Our target was D-lyxose ketol-isomerase, a sugar-isomerizing enzyme from an unclassified Planctomycetota bacterium. Its site combined exposed strands with neighbouring loops and short stretches of helix.

The target sequence, possibly one domain of the protein, was: MKRKGIVRSNADFYAPDGTFNQDAAKKAYYDLMAYHGYPPYDSLKEVLWVLDFAVGRFTDVGMGGVFWLNEWVEPGNYGYLGHEIFLLPGQMIPEHWHLKHENIPPKMEGWHCRYGETILFAEGEVSPDAETIIPASELKFTTCRNVQRVLPGQVGKLGKPEAPHFQVAGPEGAIVSEYASYHSMDALRFRNPDIKLG

The binder was a nanobody, numbered sequentially here, that began as: QVQLVESGGGLVQAGGSLRLSCAASGSNFRLSNGGWYRQAPGKQRELVAAISSLGRTYYADSVKGRFTISRDNAKNTVYLQMNSLKPGDTAVYYCNLIGRVGAFFRSYWGQGTQVTVSS

Co-folded model of the target and the binder:
Amino acid sequence: MKRKGIVRSNADFYAPDGTFNQDAAKKAYYDLMAYHGYPPYDSLKEVLWVLDFAVGRFTDVGMGGVFWLNEWVEPGNYGYLGHEIFLLPGQMIPEHWHLKHENIPPKMEGWHCRYGETILFAEGEVSPDAETIIPASELKFTTCRNVQRVLPGQVGKLGKPEAPHFQVAGPEGAIVSEYASYHSMDALRFRNPDIKLG
Amino acid sequence: QVQLVESGGGLVQAGGSLRLSCAASGSNFRLSNGGWYRQAPGKQRELVAAISSLGRTYYADSVKGRFTISRDNAKNTVYLQMNSLKPGDTAVYYCNLIGRVGAFFRSYWGQGTQVTVSS
């Protein structure tokens, strides 16, 4: 994939000792917002988070996000998530799935592309050239090869509960609104065993 | 790091009132879902009241109408107002917060505060 727009080298996101530079990552996402014309809400200073999944390859595997809400009506019952996803050009959210956890049902998800392009990978029929989209550094940790390209104004969805999935931003990155049921960290699983959360 | 500091427990006569407070630090409190649990000797910990990030509330039947849960986002604090207390309300009360730190939502607990209701 030829990356354009907000392009950075991986070294820009790490201190000399290898520590992930959250401020550099947040700045890149602010630049992405300006590039696409996403409103720079004042609240973003408090709520924007960034994640390299502890694999040290932020330009290939990483994301920025905002949780507008993760509402829980009663412990162990119903809830819902309002989530914004920010992806730099060609950046991948690694392959993952959400299990049932106690009384919390498996997460259901939909992705509304606002700007750029998000490329959704799911189970199913193998799409032509699917592997050419996936960053080479994460390719061996992926199994999904059914591709749906989601352009601005379009919506992708999780096909069924607990299904493995991931997404890769197009050449100009992606800004995606996620509509989902309640997000439980205890339910989350990753294909890549090197991933560490928190 | 997330820390929860509970206060307001103590000894009170039946029919009296207490107000428990749970002050949180180190998380994005506005996005949190909070609650109060209690555990009496020899019993399982039970949910007493819960309050969502948007202020929706839940009460156990045993306390409905007597207890009120509330939150103050400016002070990062969850409150439990306990009125018309009964000896059966005697327990250690625990604050619970499901809060955001960075990319993560995790469950946090206070160390508990003793409430003793004398007849």

Every structure and binding change came from a prediction model and its scoring of the interface, with nothing measured at the bench. Each candidate was built on the best design so far, the template, and compared with it.

We begin in the binder's CDR2 with Y58→N, which was predicted to diminish binding. Tyrosine had rested against the target's E74. Asparagine kept that contact, added a hydrogen bond to the E74 backbone and reached P75, so the contacts did not explain the loss.

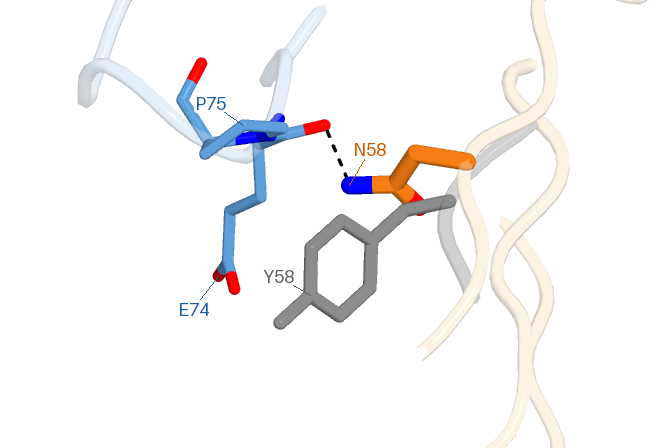
Y58→N beside target E74 and P75, with the old side chain gray, the new one orange and target residues blue. These views use one predicted model apiece and draw its polar contacts as dashes; the discussion ignores those that don't recur across predictions.

The CDR2 pair S53→Q and T57→I gave a better predicted binder. Serine had hydrogen-bonded to the target's E71, whereas the longer glutamine bonded to the backbone of W68 and N70 and lay against L69. The binder's F105 also picked up target H183. Position 57 had no steady contact either way, which made glutamine the likelier contributor, though it was not tested alone. Both mutations entered the template.

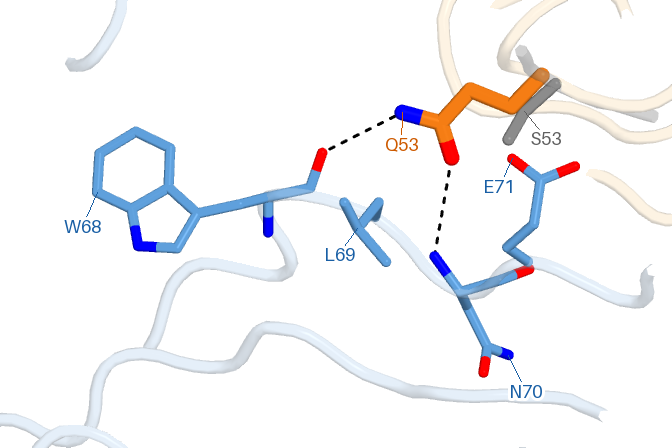
S53→Q with target W68, L69, N70 and E71.

With L54→I in CDR2 and F105→Y in CDR3, predicted binding was reduced. Isoleucine still touched the target's E71 but lacked leucine's backbone hydrogen bond to it. Tyrosine kept target F67 and N70 and lost H183. Either the branching near the backbone or the added hydroxyl could have been responsible.

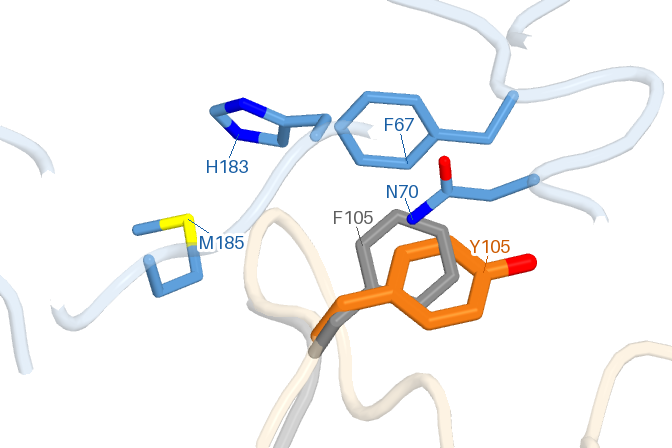
F105→Y with target F67, N70, H183 and M185.

R100→Y, in CDR3, left predicted binding essentially unchanged. Arginine had hydrogen-bonded to the target's E46 backbone and leaned on V47 and F67. Tyrosine instead bonded to W49 and the backbone of V47 and F67, and packed against both aromatics, while the binder's F105 lost target H183. The exchange apparently broke even, and arginine stayed.

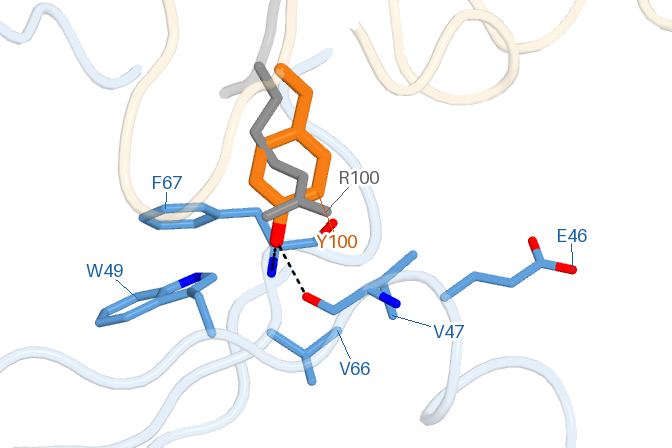
R100→Y with target E46, V47, W49 and F67.

Combining R30→Y in CDR1 with A103→E in CDR3 was inferior by the score. Arginine's salt bridge to target E46 gave way to a hydrogen bond with that residue's backbone. Glutamate kept alanine's contact with target W49 and reached L51, putting a charge against nonpolar side chains. The binder's Q53 gained a bond to target E71, while its N33 lost one to N70. Both the missing salt bridge and the awkward charge were plausible costs.

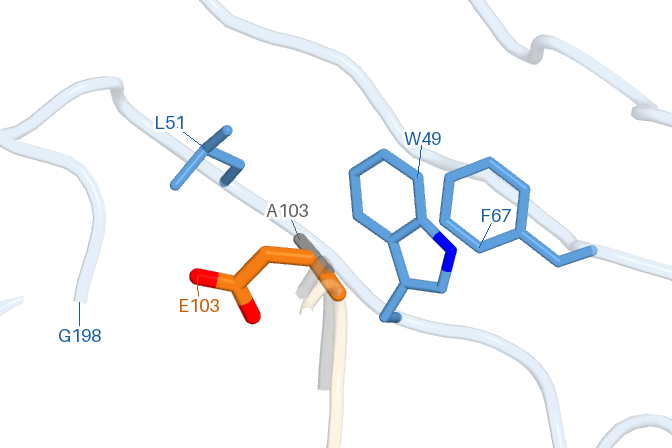
A103→E with target W49, L51, F67 and G198.

N28→H and N33→P, both in CDR1, made a poorer predicted binder. Position 28 went from grazing target E46 and V47 to no steady contact. N33 had hydrogen-bonded to the target's N70 backbone, whereas proline, which has no donor, only brushed W72 and Y182. Other contacts shifted too, including loss of the salt bridge from binder R30 to target E46, so proline was only a suspect.

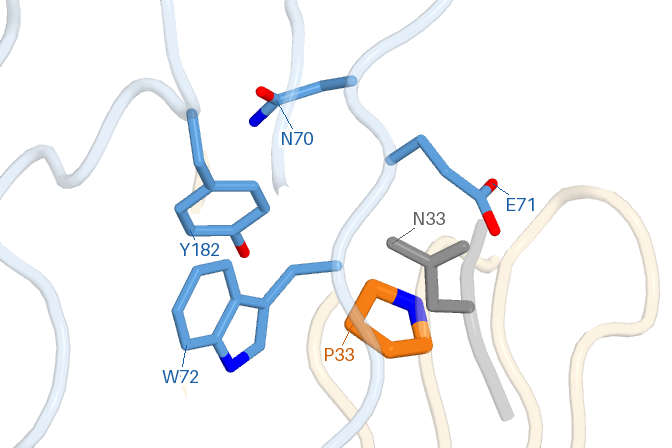
N33→P with target N70, E71, W72 and Y182.

For R106→G in CDR3, predicted binding fell. Arginine had only skimmed the target's L197 and G198, and glycine made no steady contact. The binder's R100 lost target V47, although its R56 gained a salt bridge to E71. Such small changes explained little, but glycine may have loosened the loop.

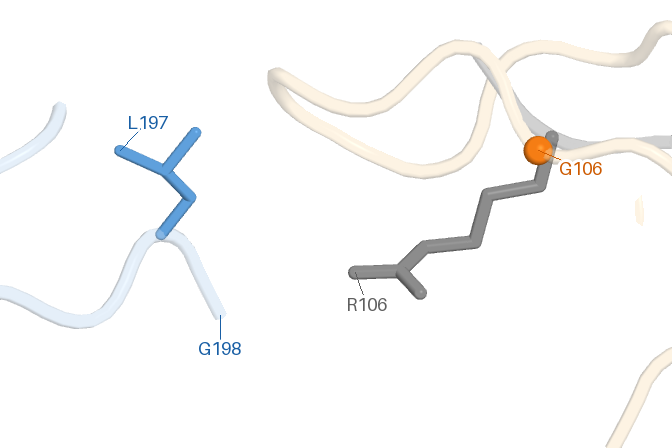
R106→G with target L197 and G198.

Y58→N returned, now on the template carrying Q53 and I57, and was predicted to boost binding. Here tyrosine had touched target P75, while asparagine contacted both E74 and P75 and bonded to the E74 backbone. Binder N33 gained a bond to the target's W72 backbone, binder A50 met E74, and binder R56 formed a salt bridge with E71. Binder R30, Q53 and R100 each gave up a contact. The mutation was kept, and its reversal of fortune suggested that its value depended on the rest of CDR2.

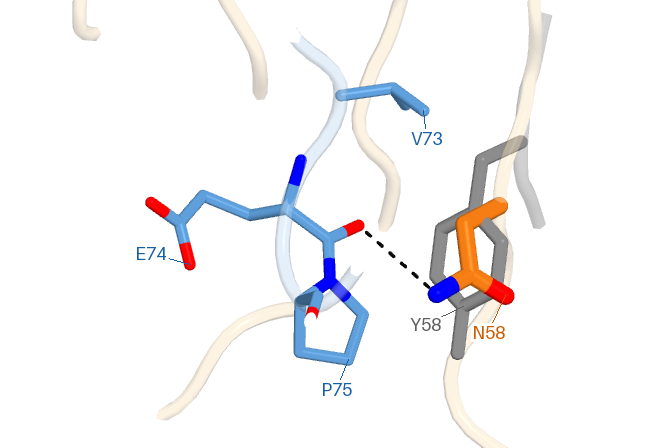
Y58→N with target V73, E74 and P75.

Q53→L, in CDR2, was a far poorer predicted binder. Glutamine had lain against target L69 and E71 and bonded to the N70 backbone. With leucine, the model could not place the nanobody reliably. Serine and glutamine had both made hydrogen bonds here, so a purely nonpolar side chain probably removed an anchor.

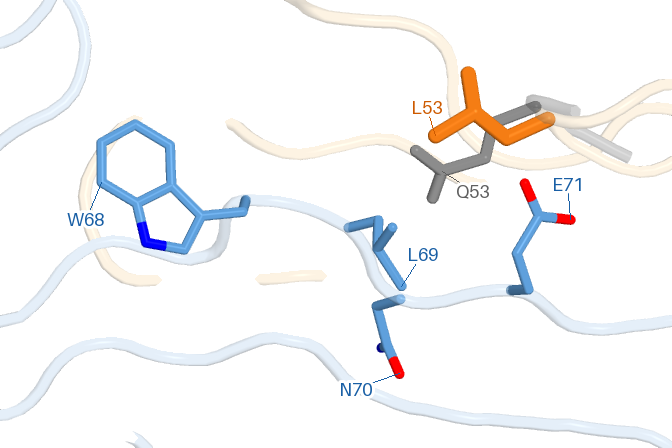
Q53→L with target W68, L69, N70 and E71.

With F104→V in CDR3, predicted binding improved. Phenylalanine had covered target M185, L197 and G198, and valine kept the first two. Its binder neighbours adjusted, with A103 reaching target L51 and F105 trading H183 for M185. A smaller nonpolar group may have let the loop settle more snugly. Valine joined the template.

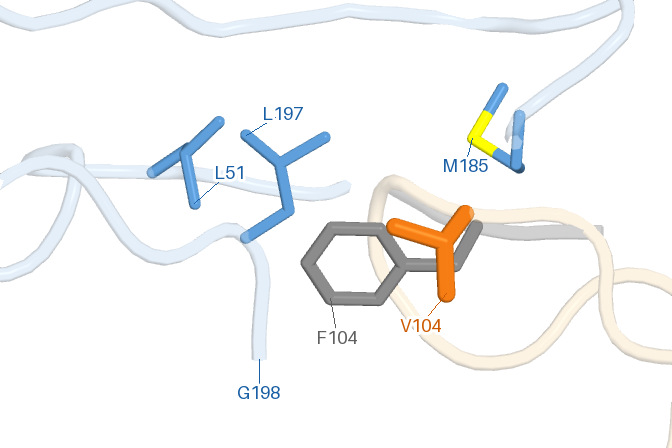
F104→V with target L51, M185, L197 and G198.

A50→R, at the start of CDR2, was inferior by the score. Alanine had sat against the target's E74, yet arginine formed no salt bridge there, nor any steady contact. Binder N33, S52 and Q53 lost contacts with target W72, V73 and E71 respectively, despite new backbone bonds elsewhere. The long side chain probably did not fit.

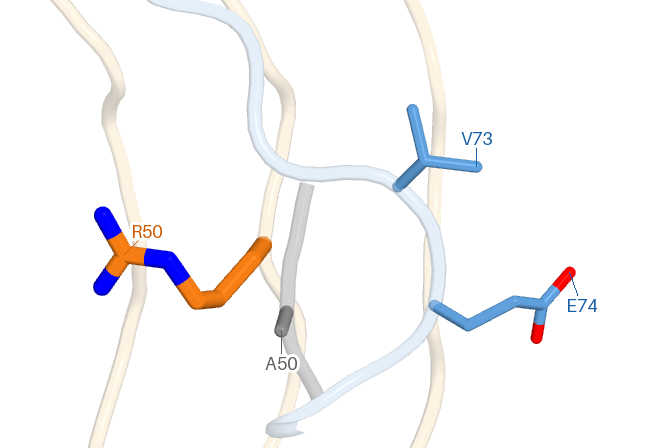
A50→R with target V73 and E74.

Together in CDR3, R100→Y and V104→S were predicted to diminish binding. Tyrosine kept target F67 but lost arginine's bond to the E46 backbone, and serine made only glancing contact with M185 and L197, where valine had packed. Since R100→Y alone had been neutral, suspicion fell on the polar serine, although that earlier comparison used a different template.

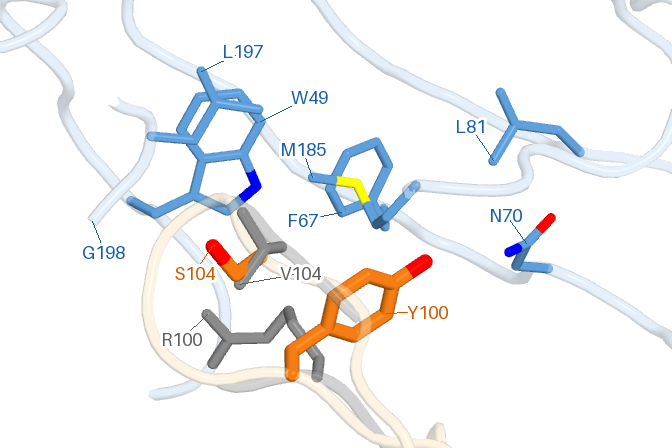
R100→Y and V104→S with target W49, F67, M185 and L197.

Predicted binding was sharply reduced by N28→P in CDR1 with S52→P in CDR2. N28 had hardly touched target V47, whereas S52 had hydrogen-bonded to E71 and rested on V73. The candidate had no trustworthy pose. Losing serine's hydroxyl may have mattered, but either proline could have distorted its loop.

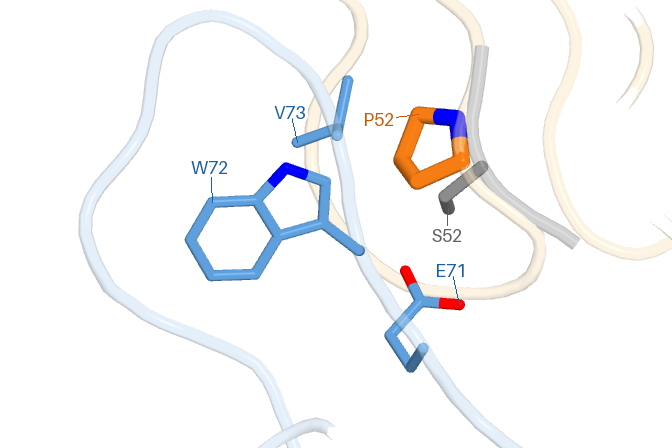
S52→P, laid onto the earlier design's pose, with target E71, W72 and V73.

R56→V, in CDR2, was far inferior by the score. Arginine had stretched along target E71 and V73 and formed a salt bridge with E71. Short, uncharged valine made no steady contact, and binder N33 and A50 lost their hold on target W72 and E74. Arginine seemed to have steadied this whole part of the interface.

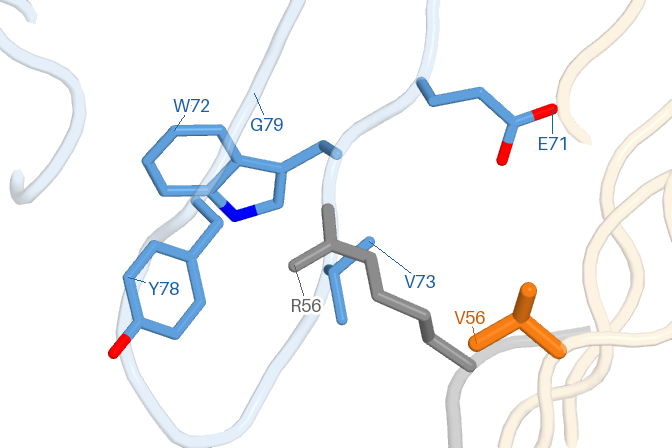
R56→V with target E71, W72, V73, Y78 and G79.

L54→F, also in CDR2, was predicted to diminish binding greatly. Leucine had packed against target E71 and made a backbone hydrogen bond to it, but phenylalanine merely grazed W68, L69 and E71. Binder N33 lost target W72, and the framework's L47 lost E74. New contacts with target E46, V47 and H183 did not compensate. The ring may have been too bulky to let CDR2 sit close.

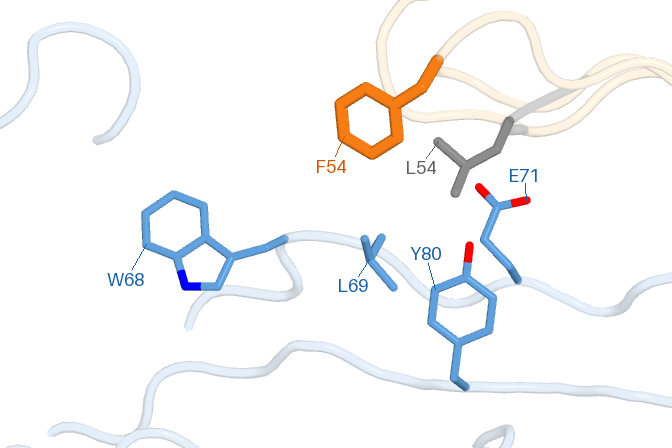
L54→F with target W68, L69, E71 and Y80.

R56→K in CDR2 with R106→Y in CDR3 produced a much poorer predicted binder. The two arginines had held, respectively, target E71 and V73 and the G198 backbone. Neither replacement made steady contact, the pose shifted, and binder Q53 lost target E71. Keeping a positive charge at 56 did not suffice here, though the tyrosine could have shared the blame.

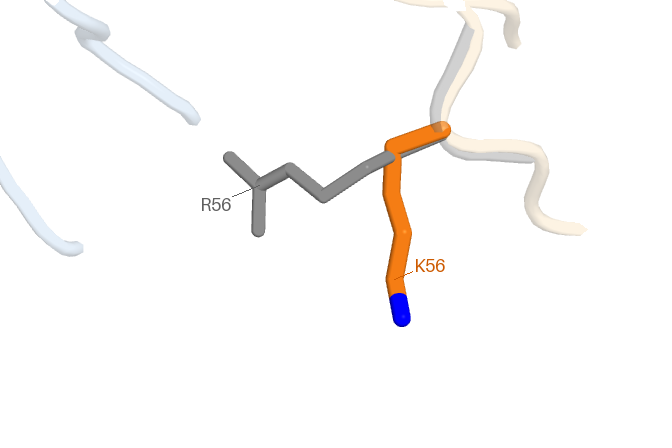
R56→K, with the old binder laid onto the new pose and no target residue close enough to be drawn.

The best design overall carried S53→Q, T57→I, Y58→N and F104→V. It was a far better predicted binder than the start, with a confidently modelled interface, and its sequence was: QVQLVESGGGLVQAGGSLRLSCAASGSNFRLSNGGWYRQAPGKQRELVAAISQLGRINYADSVKGRFTISRDNAKNTVYLQMNSLKPGDTAVYYCNLIGRVGAVFRSYWGQGTQVTVSS

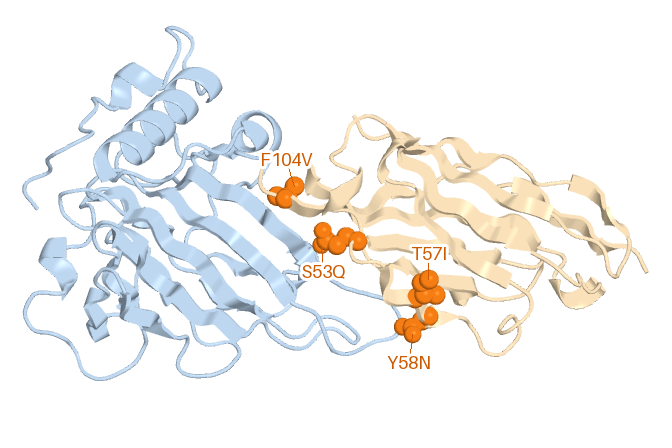
The final complex, with the target pale blue, the binder pale orange and side chains that differ from the start as orange spheres.

So what did this target want? Above all, the predictions favored a close fit of CDR2 along the target's stretch from L69 to P75, centred on E71. On the binder, that meant arginine at 56 for the salt bridge, leucine at 54, and little bulk at 50. It also meant hydrogen-bonding side chains: serine at 52 for target E71, and glutamine at 53 and asparagine at 33 for the exposed backbone. Asparagine at 58 reached that backbone too, but helped only once Q53 and I57 were present.

For CDR3, the predictions favored nonpolar residues against the target's W49, L51, F67, M185 and L197, with alanine at 103, compact valine at 104 and phenylalanine at 105. Arginine remained the choice at 106, while position 100 tolerated tyrosine on one template.

The clearest things to avoid were leucine at 53, phenylalanine at 54, valine at 56, arginine at 50 and glycine at 106. Prolines in CDR1 and CDR2 and polar residues at 103 or 104 were also disfavored, though only ever tried alongside other mutations.